Single substitutions in a nanobody designed against ParA

The target is the chromosome partitioning protein ParA from Hyphomicrobiales.

Target sequence: MIGFPKFGGGGNGSAPRTRVLALANQKGGVGKTTTAINLGTALAAVGERVLIIDLDPQGNASTGVGAEDRTVSTFEVMSGTGTLKDARFQTTVPGLTISPATIDLMAFERETGMASGRHYRLRDAIAAMTAAEDPEERTTYVLIDCRRA

Starting nanobody, numbered sequentially rather than by an antibody scheme: QVQLVESGGGSVQAGGSLRLSCAASGNTSNIDVLGWFRQAPGKEREGVAALKVEKGRIYYADSVKGRFTVSLDNAKNTVYLQMNSLKPEDTALYYCAAIAGRYDDGGYYDPELLYWGQGTQVTVSA

Structure prediction before any mutation:
Amino acid sequence: MIGFPKFGGGGNGSAPRTRVLALANQKGGVGKTTTAINLGTALAAVGERVLIIDLDPQGNASTGVGAEDRTVSTFEVMSGTGTLKDARFQTTVPGLTISPATIDLMAFERETGMASGRHYRLRDAIAAMTAAEDPEERTTYVLIDCRRA
Amino acid sequence: QVQLVESGGGSVQAGGSLRLSCAASGNTSNIDVLGWFRQAPGKEREGVAALKVEKGRIYYADSVKGRFTVSLDNAKNTVYLQMNSLKPEDTALYYCAAIAGRYDDGGYYDPELLYWGQGTQVTVSA
């Protein structure tokens, strides 16, 4: 199988599903954060409903899209004290939302051996969010902006 | 696995045209989105154009609307960026990007879903 999918073929059969992409560090490092914002913007512009989950304690993606109210943030989601629905901030780009980062995410960098449940919590938070959404408005892309390892 | 190789970059005077190619290989049948990005020296990488393949939706950045056109050639497994009326501010390293994807929840972050080419340089002189 070597061809592209049929252009304009209309896609059908299943209810919309959510693609979850982790934006791992690429060579150069700094491009990772720019890629999340720019990729998310391009996806929204072609009609996708996009959530960026900012996991970088420095919060560069959150700052880049103007997420100034971080009362409920990715930290609360990872702690189990908040939901992605509550953390979700609408950017100025239609179709592009963000769960913003705060410096409090650094607390998770120090919880190494006991942290196995933490990444399951993010997976479960995404699944809970999408299960609660109406199918016609369901998030179609989740971009996880990971801190460099 | 998807591999992307850009070609067609070069130097041109303002007002000129170039056609970039991105040859795709590997598991291309499940590509959802194809795109072109660019990065000028000292600037952030920015989206130029994107294509939601099966839905047929196309996005162009405002700075290139009316001058750039994306097209596909399935027989050659290649996506093109036709760049007309080039300006010095179009000078950048141009990257092809693809999102291939399974709808599943088994590996919610998988770096093999987003693919980039190595880039091709476009230089537009005044």

All structures and changes in binding described here are computational predictions, and none has been checked by experiment.

The first variant is G101W, in CDR3, where the starting nanobody's glycine only grazes target R19. It is predicted to bind far worse. The complex cannot be modelled with confidence, so there are no new contacts to interpret. The bulky indole ring may simply need more room than there is beside R19. The starting design remains the reference, meaning the best design so far, on which each variant is built and against which it is judged.

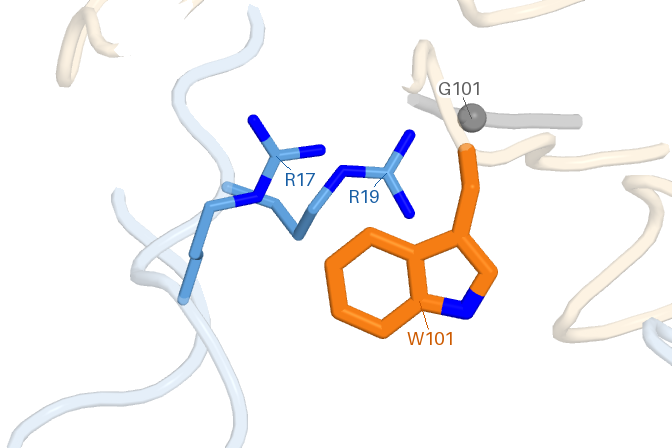
G101W with target R17 and R19, showing the old side chain in gray, the new one in orange and target residues in blue. Dashes in these pictures mark polar contacts in a single prediction; the discussion ignores those that don't recur across predictions.

Y108P replaces a CDR3 tyrosine that lightly brushes target H119 and R123. This variant comes out ahead in the prediction and becomes the reference. The proline itself only skims target R17 and T18, but the nanobody repositions, and its E112 gains a salt bridge to target R17, contact with R19 and a backbone hydrogen bond with V20. Binder A24, T28 and I31 meanwhile lose target F4. Proline restricts the backbone, so it may favor a loop shape that lies well along the target strand containing V20.

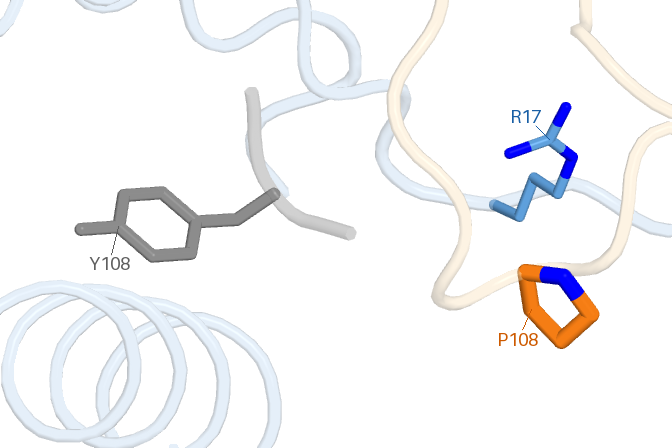
Y108P near target R17, with the old binder laid onto the new pose.

R57D reverses the charge of a CDR2 arginine that rests against target V46. The result is a large predicted loss. Aspartate still reaches V46 in an altered pose, so that contact does not explain it. One possibility is that a negative charge is unwelcome on the side of the interface that includes target E48.

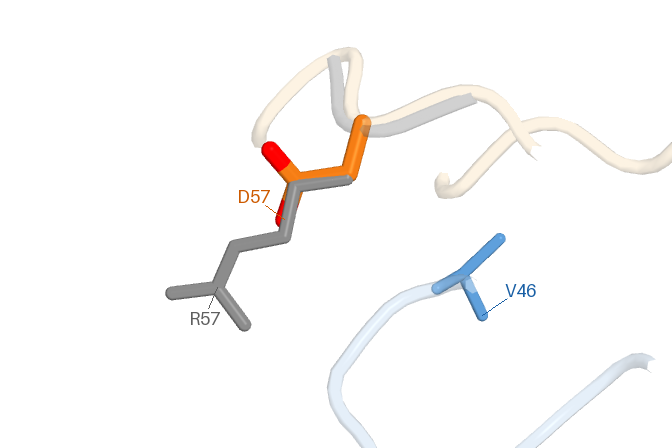
R57D beside target V46, with the old binder superimposed on the new pose.

R57I gives the same position, where arginine meets target V46, a branched hydrophobic side chain. It is expected to reduce affinity, though less severely than aspartate. Again the nanobody moves and the V46 contact survives. The order of positive, then neutral, then negative suggests that charge matters here, even though R57 shows no salt bridge. Arginine stays.

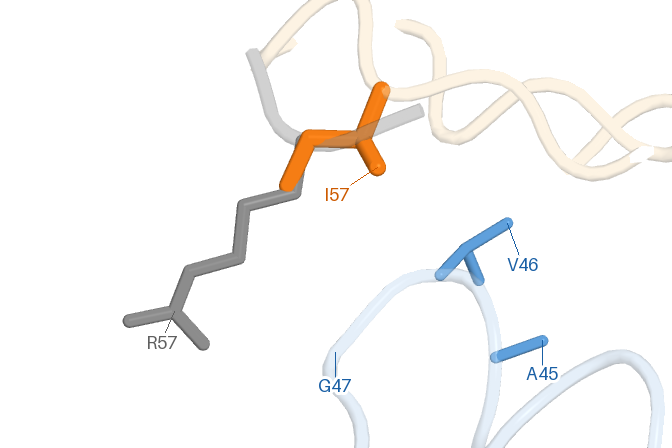
R57I with target A45, V46 and G47.

In CDR1, S29G removes the side chain of a serine that has no consistent target contact in the reference. Predicted binding is about the same. The pose changes, but glycine finds no lasting partner either, and presumably there is little for this side chain to lose. The reference keeps its serine.

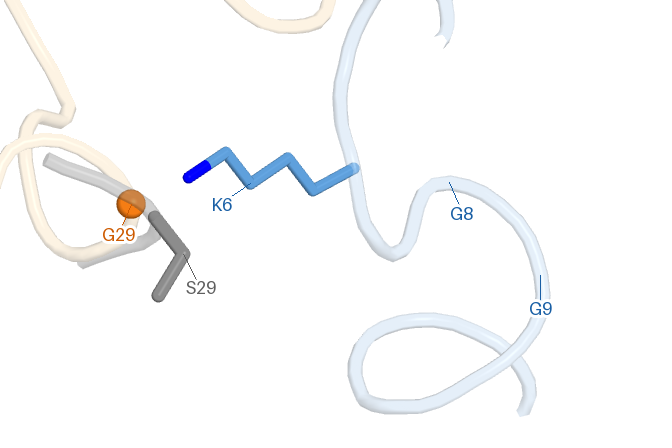
S29G with target K6, G8 and G9.

K52R changes a CDR2 lysine that lies against target V46 and E48, forms a salt bridge with E48 and sits near the like charge of target R19. The variant falls far behind in the prediction, and no reliable binding geometry emerges. Since the charge is conserved, shape is the likelier cause: the broad guanidinium group may be unable to pair with E48 without crowding its neighbors or approaching R19 too closely.

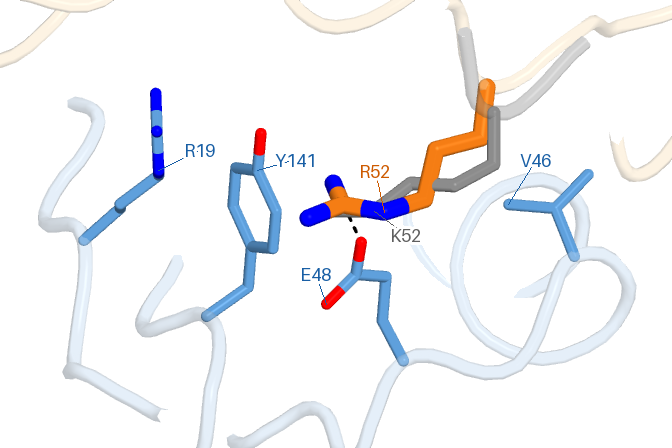
K52R among target R19, V46, E48 and Y141.

L34A shortens a CDR1 leucine that touches target F4 in the starting design but has no stable target partner in the reference. The prediction shows essentially no change, and the substitution is not kept. The nanobody settles somewhat differently, with alanine also out of contact, so side-chain bulk here seems to matter little to this version of the interface.

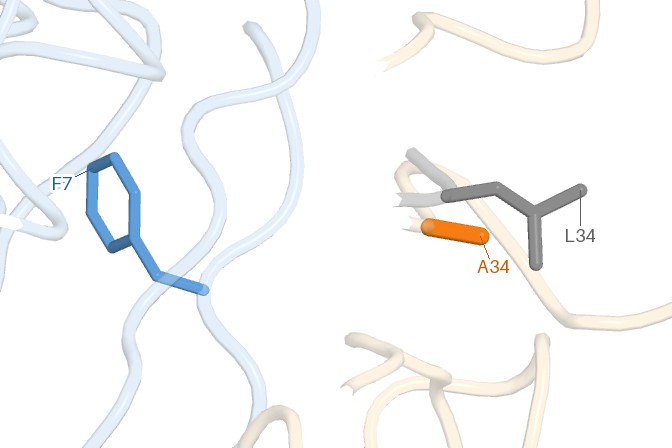
L34A shown with target F7.

I31V trims one carbon from another CDR1 residue that makes no regular contact with the target in the reference. It is predicted to bind worse. Yet in the rearranged complex, valine and binder V53 both meet target F7, binder S29 forms a backbone hydrogen bond with target G8, and binder N74 touches target K6. These gains do not explain the loss, and they show why added contacts alone are a poor guide to a design's quality.

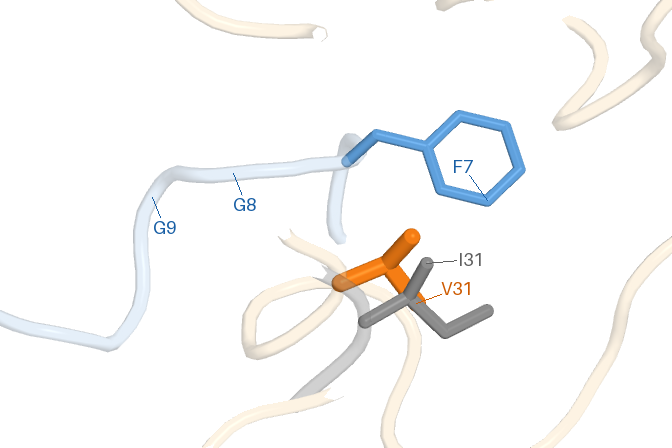
I31V with target F7, G8 and G9.

L34M swaps the CDR1 leucine, still without a persistent target contact, for a more flexible side chain of similar size. The variant comes out level in the prediction. Methionine does not engage the target either, which agrees with the alanine result in suggesting a tolerant position. Leucine is retained.

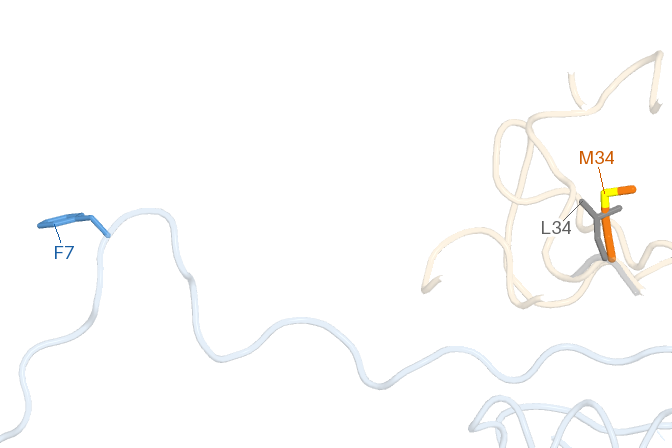
L34M shown with target F7.

E112A truncates the CDR3 glutamate that forms a salt bridge with target R17, lies against R19, V20 and L21, and shares a backbone hydrogen bond with V20. This is a predicted gain, and the reference now carries both Y108P and E112A. Alanine gives up the salt bridge but keeps the V20 hydrogen bond and the L21 contact. As the pose adjusts, the backbone of binder G107 bonds to target R17, binder P108 reaches target A127, and binder V53 meets target F7. The useful part of position 112 is probably its backbone pairing, with a small nonpolar side chain suiting L21 and letting the rest of the loop settle.

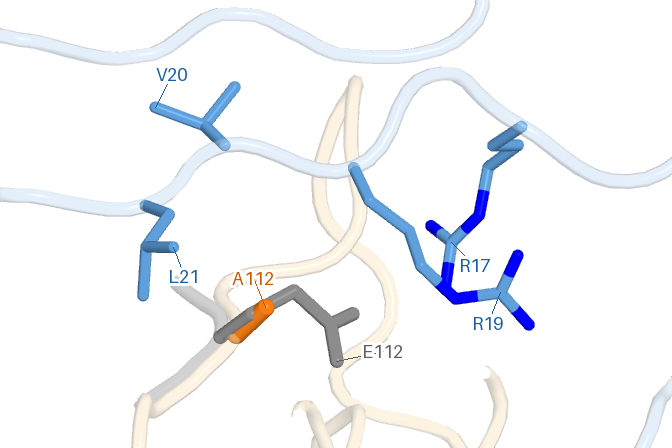
E112A with target R17, R19, V20 and L21.

E54Q neutralizes a CDR2 glutamate that hydrogen bonds to the backbone of target G9. Expected affinity hardly moves, so the reference stands. Glutamine makes only glancing contact with target G8 and G11. Binder T28 gains a backbone bond with target G8, and binder R45 and W116 reach target T34, while binder E44 loses its hydrogen bond to T34 and binder I99 loses target L39. These changes may roughly cancel.

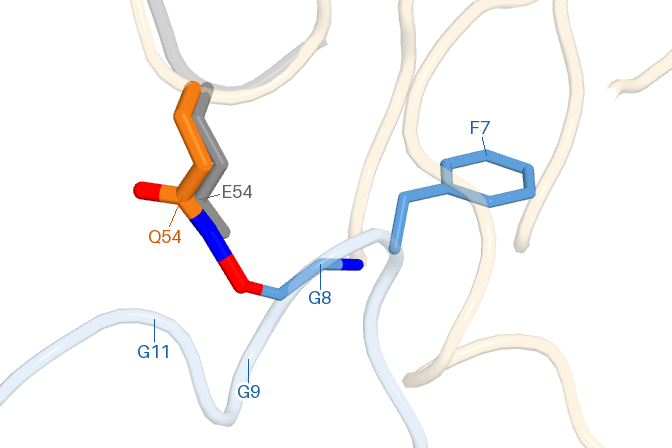
E54Q with target F7, G8, G9 and G11.

E54P puts a rigid ring in place of that glutamate and its bond to target G9. It is predicted to bind about as well as the reference and is not carried forward. Proline rests on target G8, and binder S29, R57 and W116 pick up target G9, G47 and T34, respectively. Binder F37 and I99 lose target L39, and binder E44 loses its bond to T34. The glutamate's hydrogen bond appears to be replaceable.

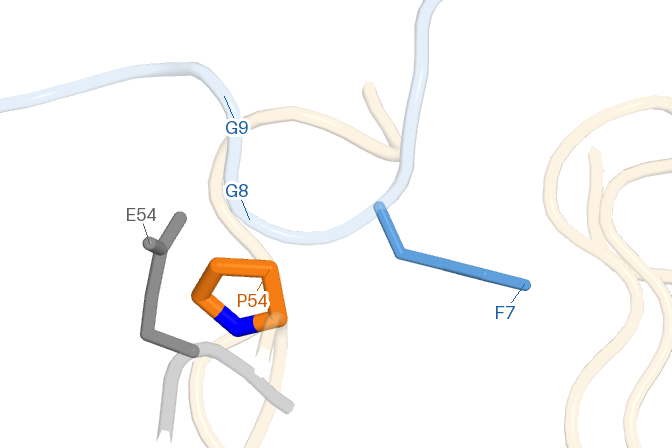
E54P with target F7, G8 and G9.

V53I enlarges the CDR2 valine that sits against target F7. There is no clear predicted gain or loss, and valine stays. The pose changes so that isoleucine meets target F4 and P5, binder L72 switches from F7 to F4, and binder I31 and L34 lose F7. The target's glycine-rich N-terminal segment may be flexible enough to offer either phenylalanine to this patch at similar cost.

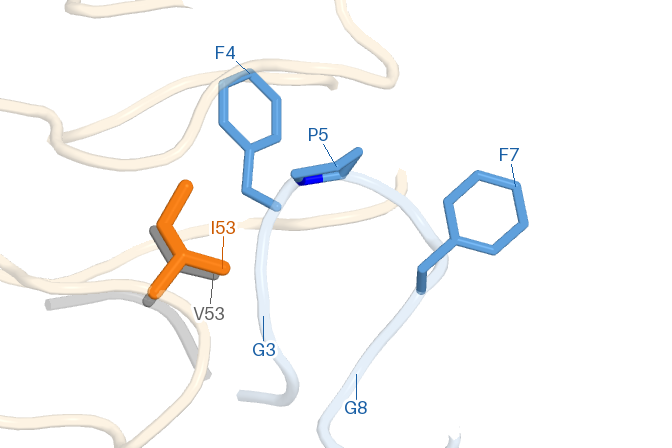
V53I with target G3, F4, P5, F7 and G8.

G101V adds a branched side chain to the CDR3 glycine that is only marginally in contact with target R19. The substitution is expected to enhance affinity, and it joins Y108P and E112A in the reference. Valine now sits against R19, binder D110 loses its contact with that arginine, and binder T28 gains a backbone hydrogen bond with target G8. Arginine's long side chain offers nonpolar surface, and valine plausibly fills a space beside it that is too small for tryptophan. Tryptophan was tried only in the starting design, however, so size is not the sole difference between the two variants.

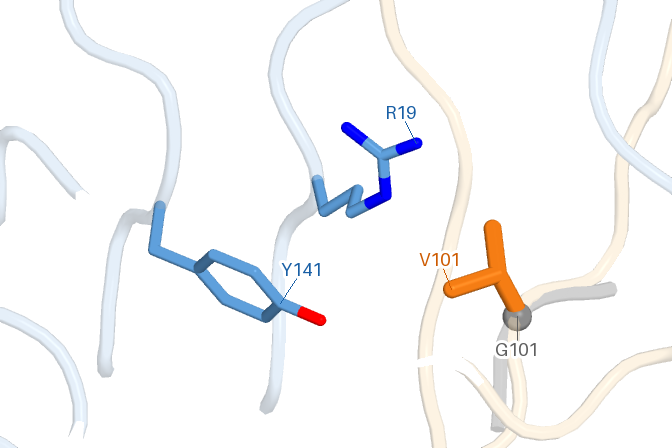
G101V with target R19 and Y141.

V53I is now made in the reference carrying V101, where binder V53 still contacts target F7. The prediction puts the two on a par, and valine is kept. This time isoleucine stays on F7, and binder K52 adds close contact with target E48. Either branched hydrophobic residue seems adequate here.

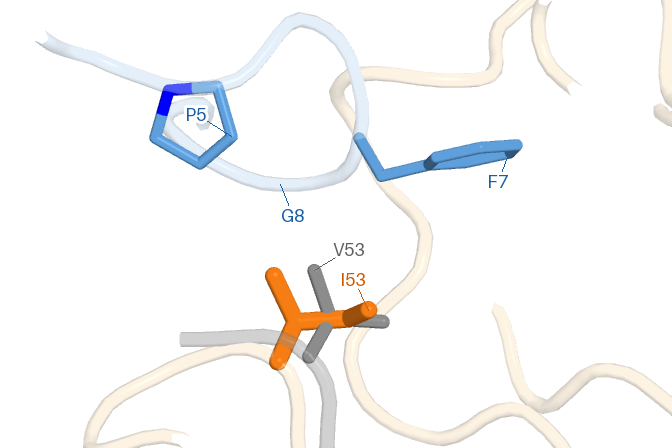
V53I with target P5, F7 and G8.

E54S places a short polar side chain where the binder's glutamate bonds to the backbone of target G9. Predicted affinity is practically unchanged, as is the choice of reference. Serine has no lasting contact, and the backbone bond between binder T28 and target G8 disappears. With glutamine, proline and serine all tolerated, the side chain at position 54 probably contributes little.

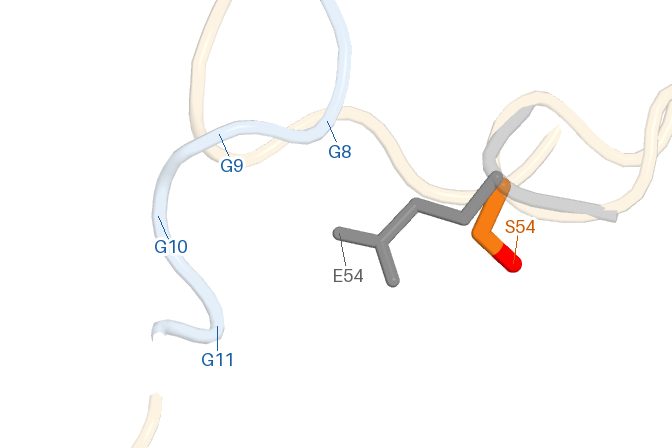
E54S with target G8, G9, G10 and G11.

G107R introduces a long, positive side chain at a CDR3 glycine whose backbone hydrogen bonds to target R17. It comes out neither ahead nor behind in the prediction and is not adopted. Arginine preserves the bond, although binder A112 loses contact with target L21. Because the interaction uses the binder's backbone, the side chain may be free to point away from the like charge of R17.

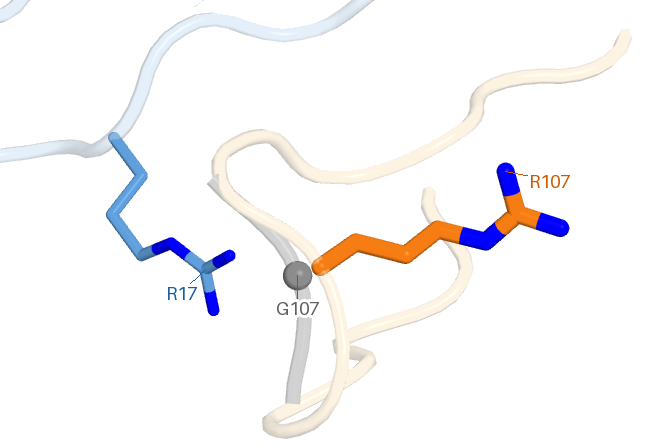
G107R beside target R17.

The best design overall carries G101V, Y108P and E112A, all in CDR3. It is predicted to bind far better than the starting nanobody, and its interface is modelled with confidence.

Final sequence: QVQLVESGGGSVQAGGSLRLSCAASGNTSNIDVLGWFRQAPGKEREGVAALKVEKGRIYYADSVKGRFTVSLDNAKNTVYLQMNSLKPEDTALYYCAAIAVRYDDGGPYDPALLYWGQGTQVTVSA

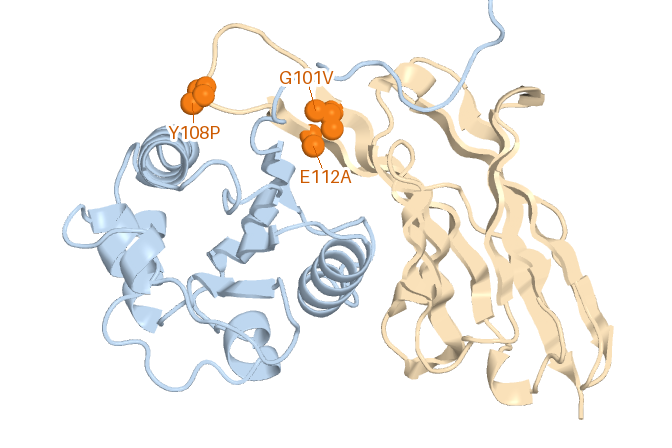
The final complex, with the target in pale blue, the binder in pale orange and the side chains that differ from the start as orange spheres.

Against this target, the predictions favor a CDR3 that runs along target R17 to L21 and holds it largely through backbone hydrogen bonds. Binder D104 and G107 bond to R17, D110 pairs with T18 and V20 and forms a salt bridge with R17, and A112 pairs with V20. The preferred binder side chains are compact: proline at 108, against target R123 and A127, alanine at 112 and valine at 101. Binder I99, Y109 and L114 supply hydrophobic contact around them, with I99 reaching target L21, L39, L43 and Y141, though none of these three was varied.

In CDR2, the predictions favor lysine at 52, paired with target E48, and arginine at 57, against target V46. They also favor a hydrophobic patch for target F7 that includes isoleucine at binder position 31 and valine or isoleucine at 53. Binder D32 forms a salt bridge with target R19, and binder V33, F37, E44, R45 and Y59 line the helical stretch from target T34 to V46, but their importance is untested. Binder positions 29, 34, 54 and 107 accept the substitutions tried with no predicted benefit.

The changes to avoid, according to the predictions, are a very bulky residue at binder position 101, loss of the positive charge at 57 (above all its reversal), and the seemingly conservative K52R and I31V.